# Side-chain swaps in a minibinder against a YwgA family protein

The target was a YwgA family protein from Bacillota.

Target sequence: MYENIYSLLKLMHSVNSICGRKKFQKIVKILQNFGFPFEQRFVFHLYGPYSQELQNDIDMMVEAGLLKENFDGAYTYEINREKAEEVIDYLEKNKMVSTVFPEKSDLIRELNEQEPSFLELVSTIIYLSEMGYEREKIREKIRELKSHLFDRYDDAINFIEELERKYKKQP

Starting binder: MKLPGKNATTPAERKAVEFLNKYAILKRYRAEGLTPEEAYRQYRRYKKQQGLPDVTREEFARLMR

Predicted starting complex, target first:
């Protein structure tokens, strides 16, 4: 029941802030692919993978004061570390969550350093790969669906391959 | 679904329980497919049962977006 909210608290505690509603969605989708224990369901939306379940979880954290939502040209989300630690500690102490949040803070930071549009491209490639499309077919679909981002396709592929090398388990 | 934490012993534990209870209840309402009016009535009943302040329709609608 509480695995998704626990994982969001751990993510935000690790990164402290995320700038952008779309960026938040894409980071979680990418981390899910890298084995982080997020179970929110993503569907393909105009701006790439999107989860309404994730957005509901974020909004509840904001309402509870666990996240501070500020608008200054773009939405920014900042964790209230003390409140987050109280909820995390309660969940762990009472064994209300069974999974371990991966200690891959470098991965989270590398994602959070990227522009939202680049993460839209990266997450779209990952989403299509999960659906079973081969790499060449994905290239064609990105050219058609995300033509404004296609100039960065090779960069996104290289980024994904480097992240996989660094952070996915080795043979 | 049983809600956590009747015996939370510190102020920090009570605040954590309050959030986790709200989280679990709202996720259940969404999963059950309640109409907005049905969900609002059940949430107000929950708030009353817990001795918590009531909620306006507007406040609840923001929670359930």
């Amino acid at each position: 029941m509480y695995e998704n909210i626990y994982s969001l608290l751990k993510l935000m505690h690790s990164v402290n802030s995320i700038c952008g509603r779309k960026k938040f969605q894409k980071i979680v989708k990418i981390l899910q692919n890298f084995g982080f224990p997020f179970e929110q369901r993503f569907v393909f939306h105009l701006y790439g993978p999107y989860s309404q379940e994730l957005q509901n979880d974020i909004d509840m954290m904001v309402e509870a004061g666990l996240l501070k939502e500020n608008f200054d040209g773009a939405y920014t989300y900042e964790i209230n570390r003390e409140k987050a630690e109280e909820v995390i500690d309660y969940l762990e102490k009472n064994k209300m969550v069974s999974t371990v949040f991966p200690e891959k803070s470098d991965l989270i930071r590398e994602l959070n350093e990227q522009e939202p549009s680049f993460l839209e491209l990266v997450s779209t490639i990952i989403y299509l790969s999960e659906m079973g499309y081969e790499r060449e077919k994905i290239r064609e679909k990105i050219r058609e669906l995300k033509s404004h981002l296609f100039d960065r396709y090779d960069d996104a592929i290289n980024f994904i391959e480097e992240l996989e090398r660094k952070y996915k388990k080795q043979p | 679904m049983k809600l956590p934490g009747k015996n939370a012993t510190t102020p920090a534990e009570r605040k954590a329980v309050e959030f986790l209870n709200k989280y679990a209840i709202l996720k259940r309402y969404r999963a059950e497919g309640l109409t907005p009016e049905e969900a609002y009535r059940q949430y107000r009943r929950y708030k009353k049962q817990q001795g918590l302040p009531d909620v306006t329709r507007e406040e609840f609608a923001r929670l359930m977006r």

All structures and outcomes here were computed, and none was tested by experiment.

## I to L at position 25

This swap improved predicted binding relative to the starting binder and entered the parent sequence. Neither side chain, in the binder's first helix, touched the target consistently, so contacts did not explain the gain. Leucine generally suits helices better than isoleucine, which may have helped.

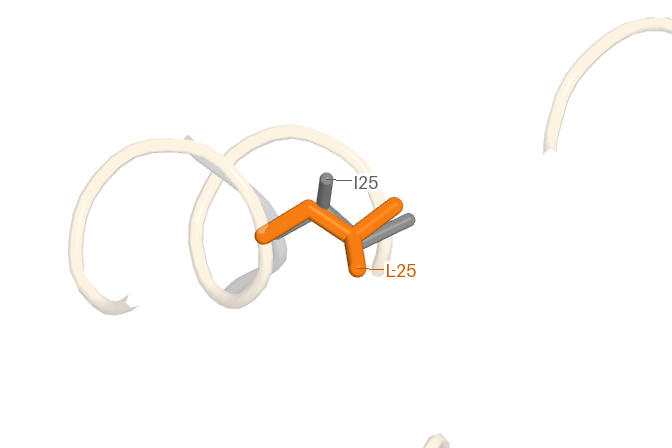
I to L at position 25, with no target residue near enough to draw; close-ups show old side chains gray, new ones orange and target residues blue. These views use one predicted model apiece and draw its polar contacts as dashes; the text follows the consensus of the predictions, so the two can differ.

## V to M at position 17 and R to T at position 30

With these swaps, the modelled association deteriorated sharply, and both were discarded. Methionine only grazed target Y90, against which valine had packed, and the short threonine lost arginine's contact with target N56. Binder L63 also left target E63. Any of these losses could have contributed.

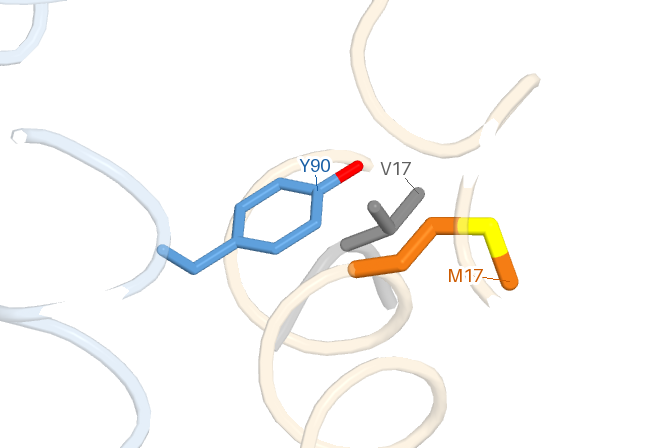
V to M at position 17, with target Y90.

## A to Q at position 8 and F to L at position 19

By the model's reckoning, this variant bound far more weakly than the parent sequence, and it was dropped. No reliable complex emerged. Binder A8, in a loop, had only brushed target Y90, whereas F19 had nestled among target I5, M60, A64, L66 and V87. Leucine may have underfilled that hydrophobic site, although the swaps were not separated.

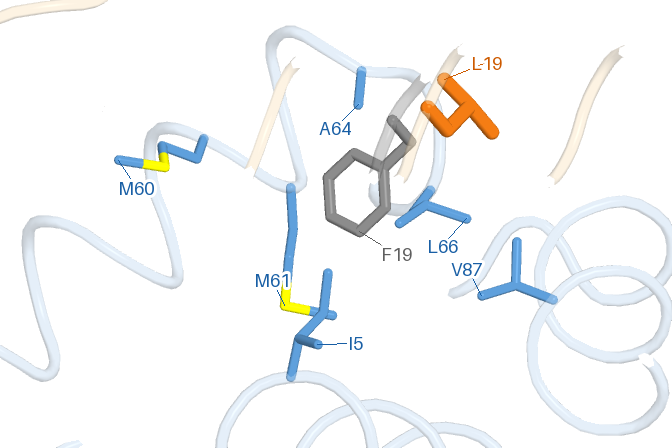
F to L at position 19, with target I5, M60, M61, A64, L66 and V87.

## A to S at position 24 and L to I at position 63

The complex was predicted to form less readily after these swaps, which were not kept. Serine still met target Y2, and isoleucine, in the third helix, added target M60 to its contact with E63. However, binder F19 shifted from target I5 toward G65 and K83, and binder Y23 stopped packing against target D57. A new hydrogen bond from binder K22 to the backbone of target A64 apparently did not compensate.

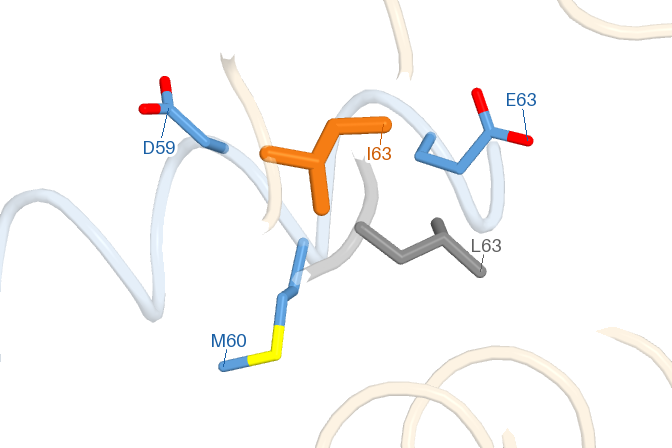
L to I at position 63, with target D59, M60 and E63.

## K to R at position 15 and L to I at position 26

This step was a predicted improvement on the parent sequence, and both swaps were carried forward. Arginine formed a salt bridge with target E86 where lysine had made no lasting contact, while isoleucine preserved the packing against target M60. Arginine's longer reach offered a plausible explanation, though neither swap was tested alone.

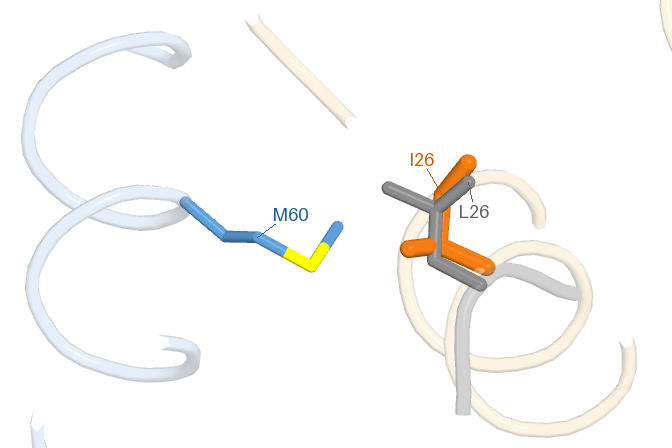
L to I at position 26, with target M60.

## E to D at position 13

With aspartate present, the binder's computed hold stayed about the same, and the parent sequence stood. The shorter acid still lay against target Y90 and paired with target K93, suggesting that either length sufficed. New contacts from binder A24 to target M1 and binder R65 to target D59 brought no evident benefit.

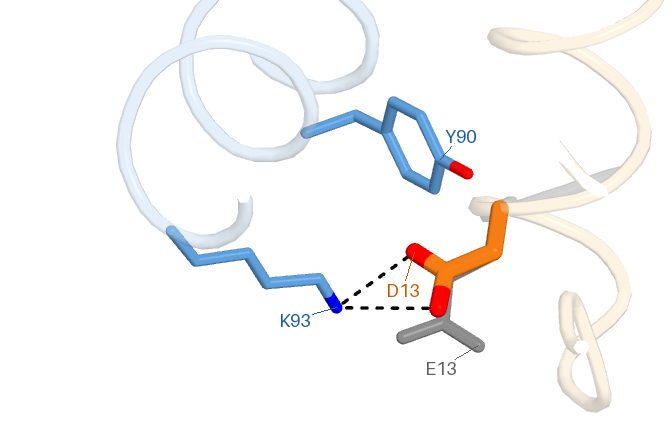
E to D at position 13, with target Y90 and K93.

## E to Q at position 59

This swap did essentially nothing to predicted binding and was not adopted. It removed a charge from the binder's third helix, where neither residue engaged the target steadily.

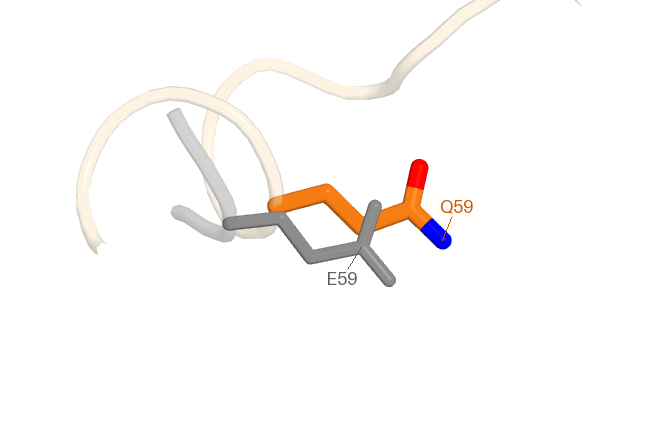
E to Q at position 59, with no target residue within drawing range.

## R to Q at position 15 and R to W at position 30

The modelled association worsened greatly with this pair, which was rejected. Glutamine gave up the salt bridge and scarcely reached target E86, while tryptophan kept the contact with target N56. Removing two positive charges facing an acidic surface probably hurt, despite a new salt bridge between binder R65 and target D59.

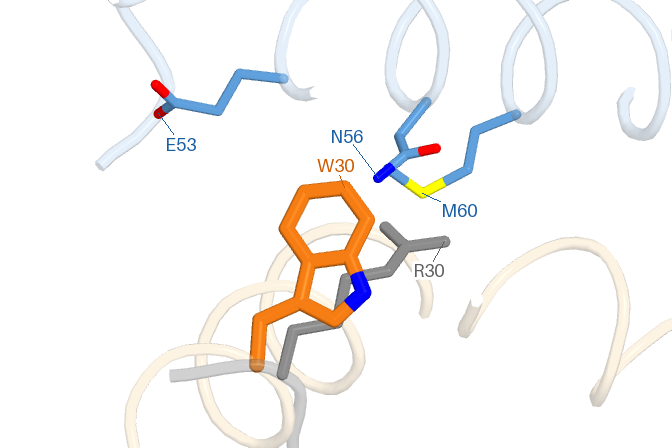
R to W at position 30, with target E53, N56 and M60.

## Q to N at position 49

The model judged this variant as good a binder as the parent sequence, which remained unchanged. Both amides, in the binder's second helix, lacked persistent target contacts, so shortening the side chain had little to disturb.

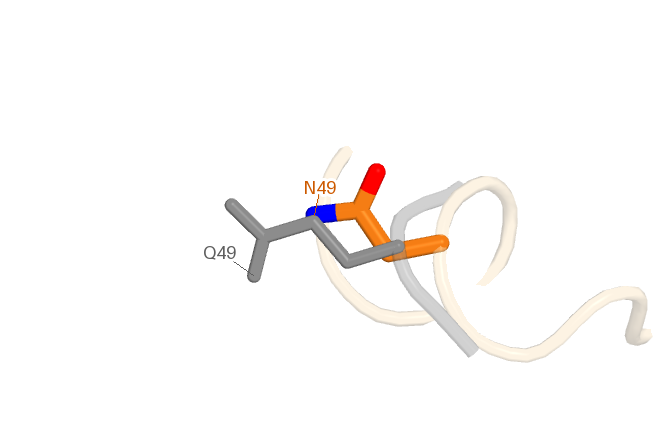
Q to N at position 49, with no target residue close enough to show.

## F to N at position 19

Upon this swap, the complex was predicted to form far less readily, and phenylalanine was retained. The ring had packed against target I5, A64, L66 and V87, whereas the asparagine variant could not be placed with confidence. A small polar amide presumably could not replace that nonpolar surface, and here no second swap shared the responsibility.

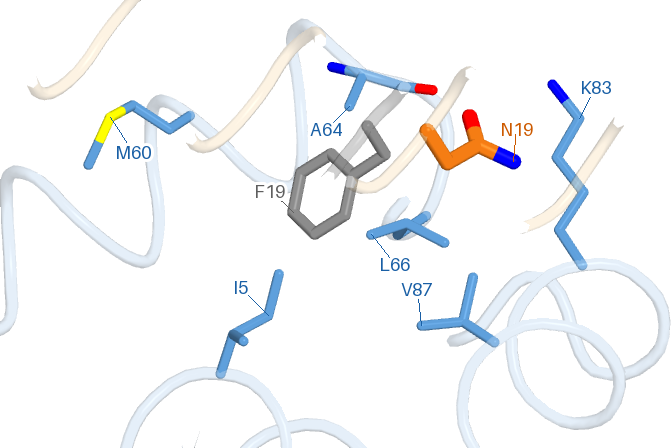
F to N at position 19, with target I5, M60, A64, L66, K83 and V87.

## P to L at position 4 and E to Q at position 59

This step brought no predicted change from the parent sequence and was set aside. Leucine, in the binder's opening loop, touched target Y2 and M96 as proline had, and position 59 again made no steady contact. Binder A24 gained target M1, to no apparent effect.

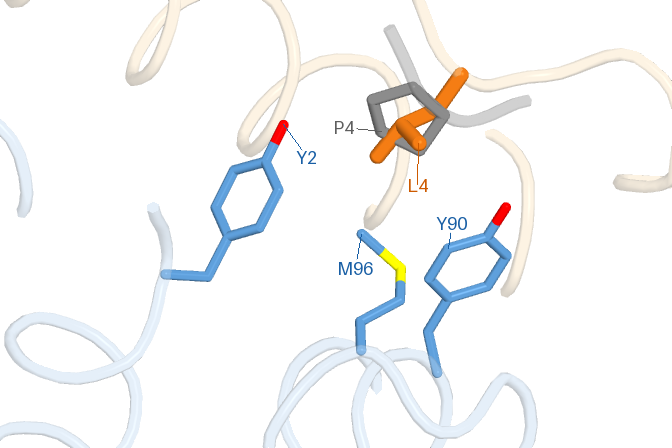
P to L at position 4, with target Y2, Y90 and M96.

## E to N at position 13 and A to F at position 16

With both swaps present, the binder's computed hold loosened drastically, and neither was kept. No dependable binding arrangement was found. Binder A16 had sat against target V87 and Y90, probably leaving too little room for a ring, although asparagine also removed the charge that had paired with target K93.

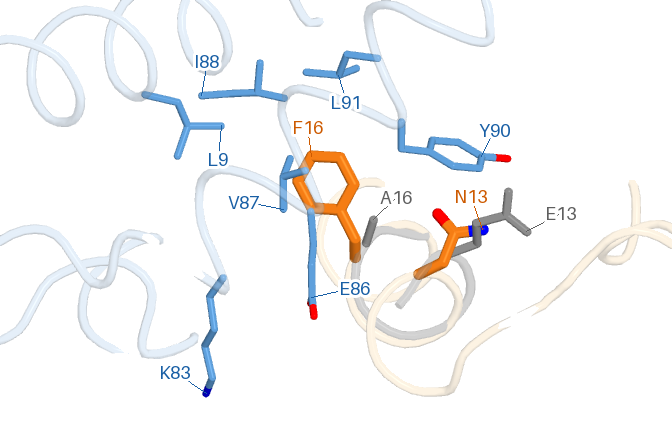
A to F at position 16 and E to N at position 13, laid onto the parent's pose, with target residues including E86, V87, Y90 and L91.

## P to L at position 4 and G to I at position 51

These swaps improved predicted binding and joined the parent sequence. Leucine kept target M96 but lost Y2, and loop position 51 stayed clear of the target. Binder L63 gained target M60, while binder E59 approached the like-charged target E63. The earlier neutral result with leucine hinted at an indirect effect of isoleucine, but the contacts gave no clear explanation.

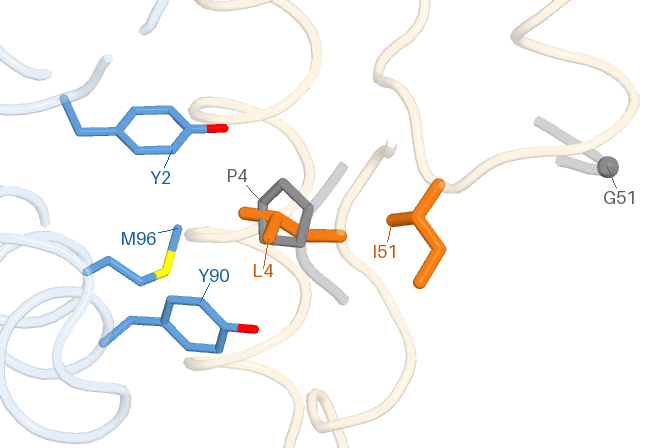
P to L at position 4 and G to I at position 51, with target Y2, Y90 and M96.

## E to Q at position 13 and A to S at position 24

The modelled association seemed to hold with this pair, which was not taken forward. Glutamine stayed against target Y90 but lost the salt bridge to K93, and serine preserved alanine's contacts with target M1 and Y2. That bridge therefore appeared dispensable, and serine tolerable in this setting.

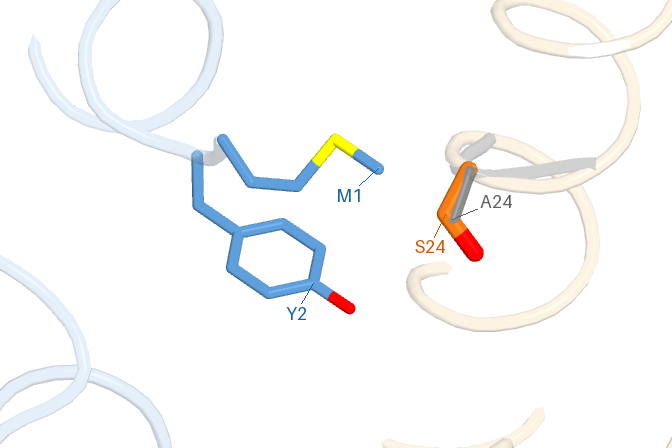
A to S at position 24, with target M1 and Y2.

## F to I at position 19 and K to F at position 27

By the model's estimate, this variant was a much weaker binder than the parent sequence, and it was abandoned. Its position on the target was uncertain. The swaps removed both the ring seated among target I5, A64, L66 and V87 and the lysine that had bridged target E53 and D57 while touching M60. Either loss might have been enough.

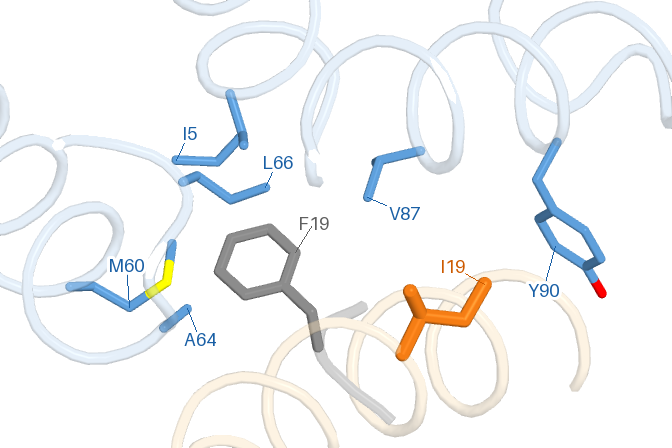
F to I at position 19, with target I5, M60, A64, L66, V87 and Y90.

## E to D at position 13 and Y to F at position 29

The complex was predicted to form more readily after these swaps, and both were adopted. Aspartate kept glutamate's contacts with target Y90 and K93, and neither ring at position 29 steadily touched the target. Aspartate alone had been neutral in an earlier parent, so losing the tyrosine hydroxyl may have helped indirectly, but the contacts left this unresolved.

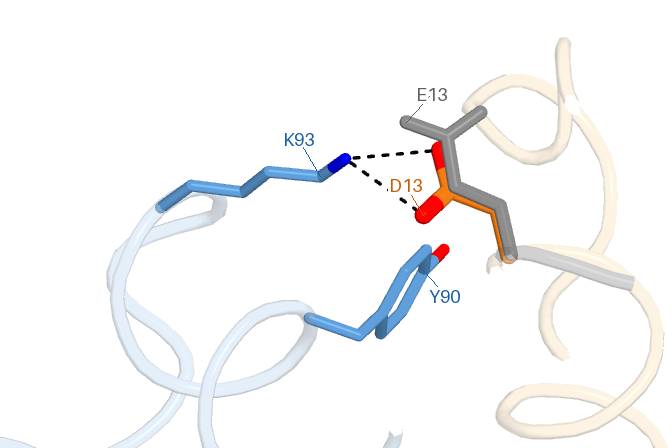
E to D at position 13, with target Y90 and K93.

## Y to N at position 23 and R to T at position 30

This step was a predicted regression from the parent sequence and was discarded. Asparagine still reached target I5 and M60 but lost tyrosine's contacts with Y2 and D57, including the hydrogen bond to the latter. Threonine again fell short of target N56. Binder M1 and A24 also parted from target M1 and Y2, respectively, suggesting a generally thinner interface.

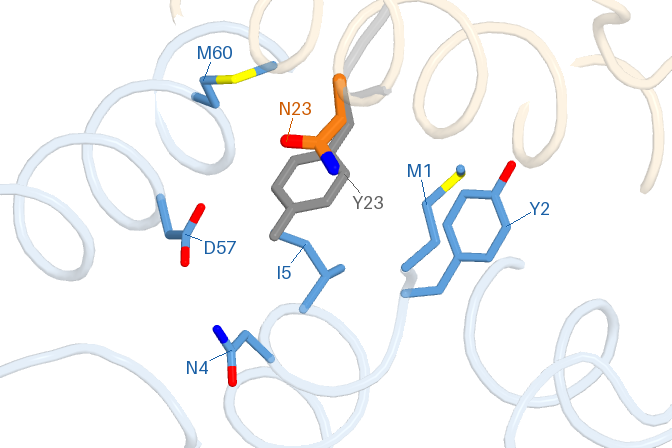
Y to N at position 23, with target M1, Y2, N4, I5, D57 and M60.

## The final design and the target's preferences

The best design combined L4, D13, R15, L25, I26, F29 and I51. It was predicted to bind far better than the starting binder, with a confidently modelled interface.

Final binder: MKLLGKNATTPADRRAVEFLNKYALIKRFRAEGLTPEEAYRQYRRYKKQQILPDVTREEFARLMR

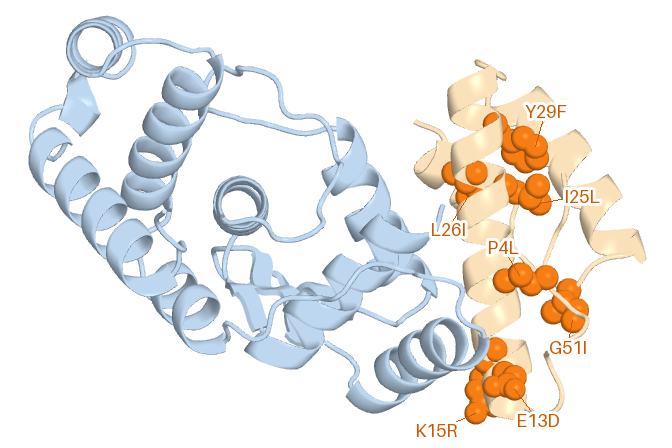
The final complex, with the target pale blue, the binder pale orange and side chains that differ from the start as orange spheres.

The predictions favored a hydrophobic face along the binder's first helix. Binder F19 filled the site formed by target I5, A64, L66 and V87, and every variant replacing it fared far worse. Binder Y23 supplied both a ring and a hydrogen bond to target D57. Small A16, V17 and the never-varied L20 covered target Y90, while leucine or isoleucine at position 26 met target M60.

Around this core, the predictions favored positive side chains, with binder R15, K22 and K27 paired with target E86, E63 and D57, respectively, and binder R30 against target N56. Binder position 13 accepted glutamate, aspartate or glutamine. The changes to avoid were smaller or polar replacements for F19 and, on the less certain evidence of paired swaps, bulk at position 16, shortening Y23, and removing the positive charge at position 15, 27 or 30.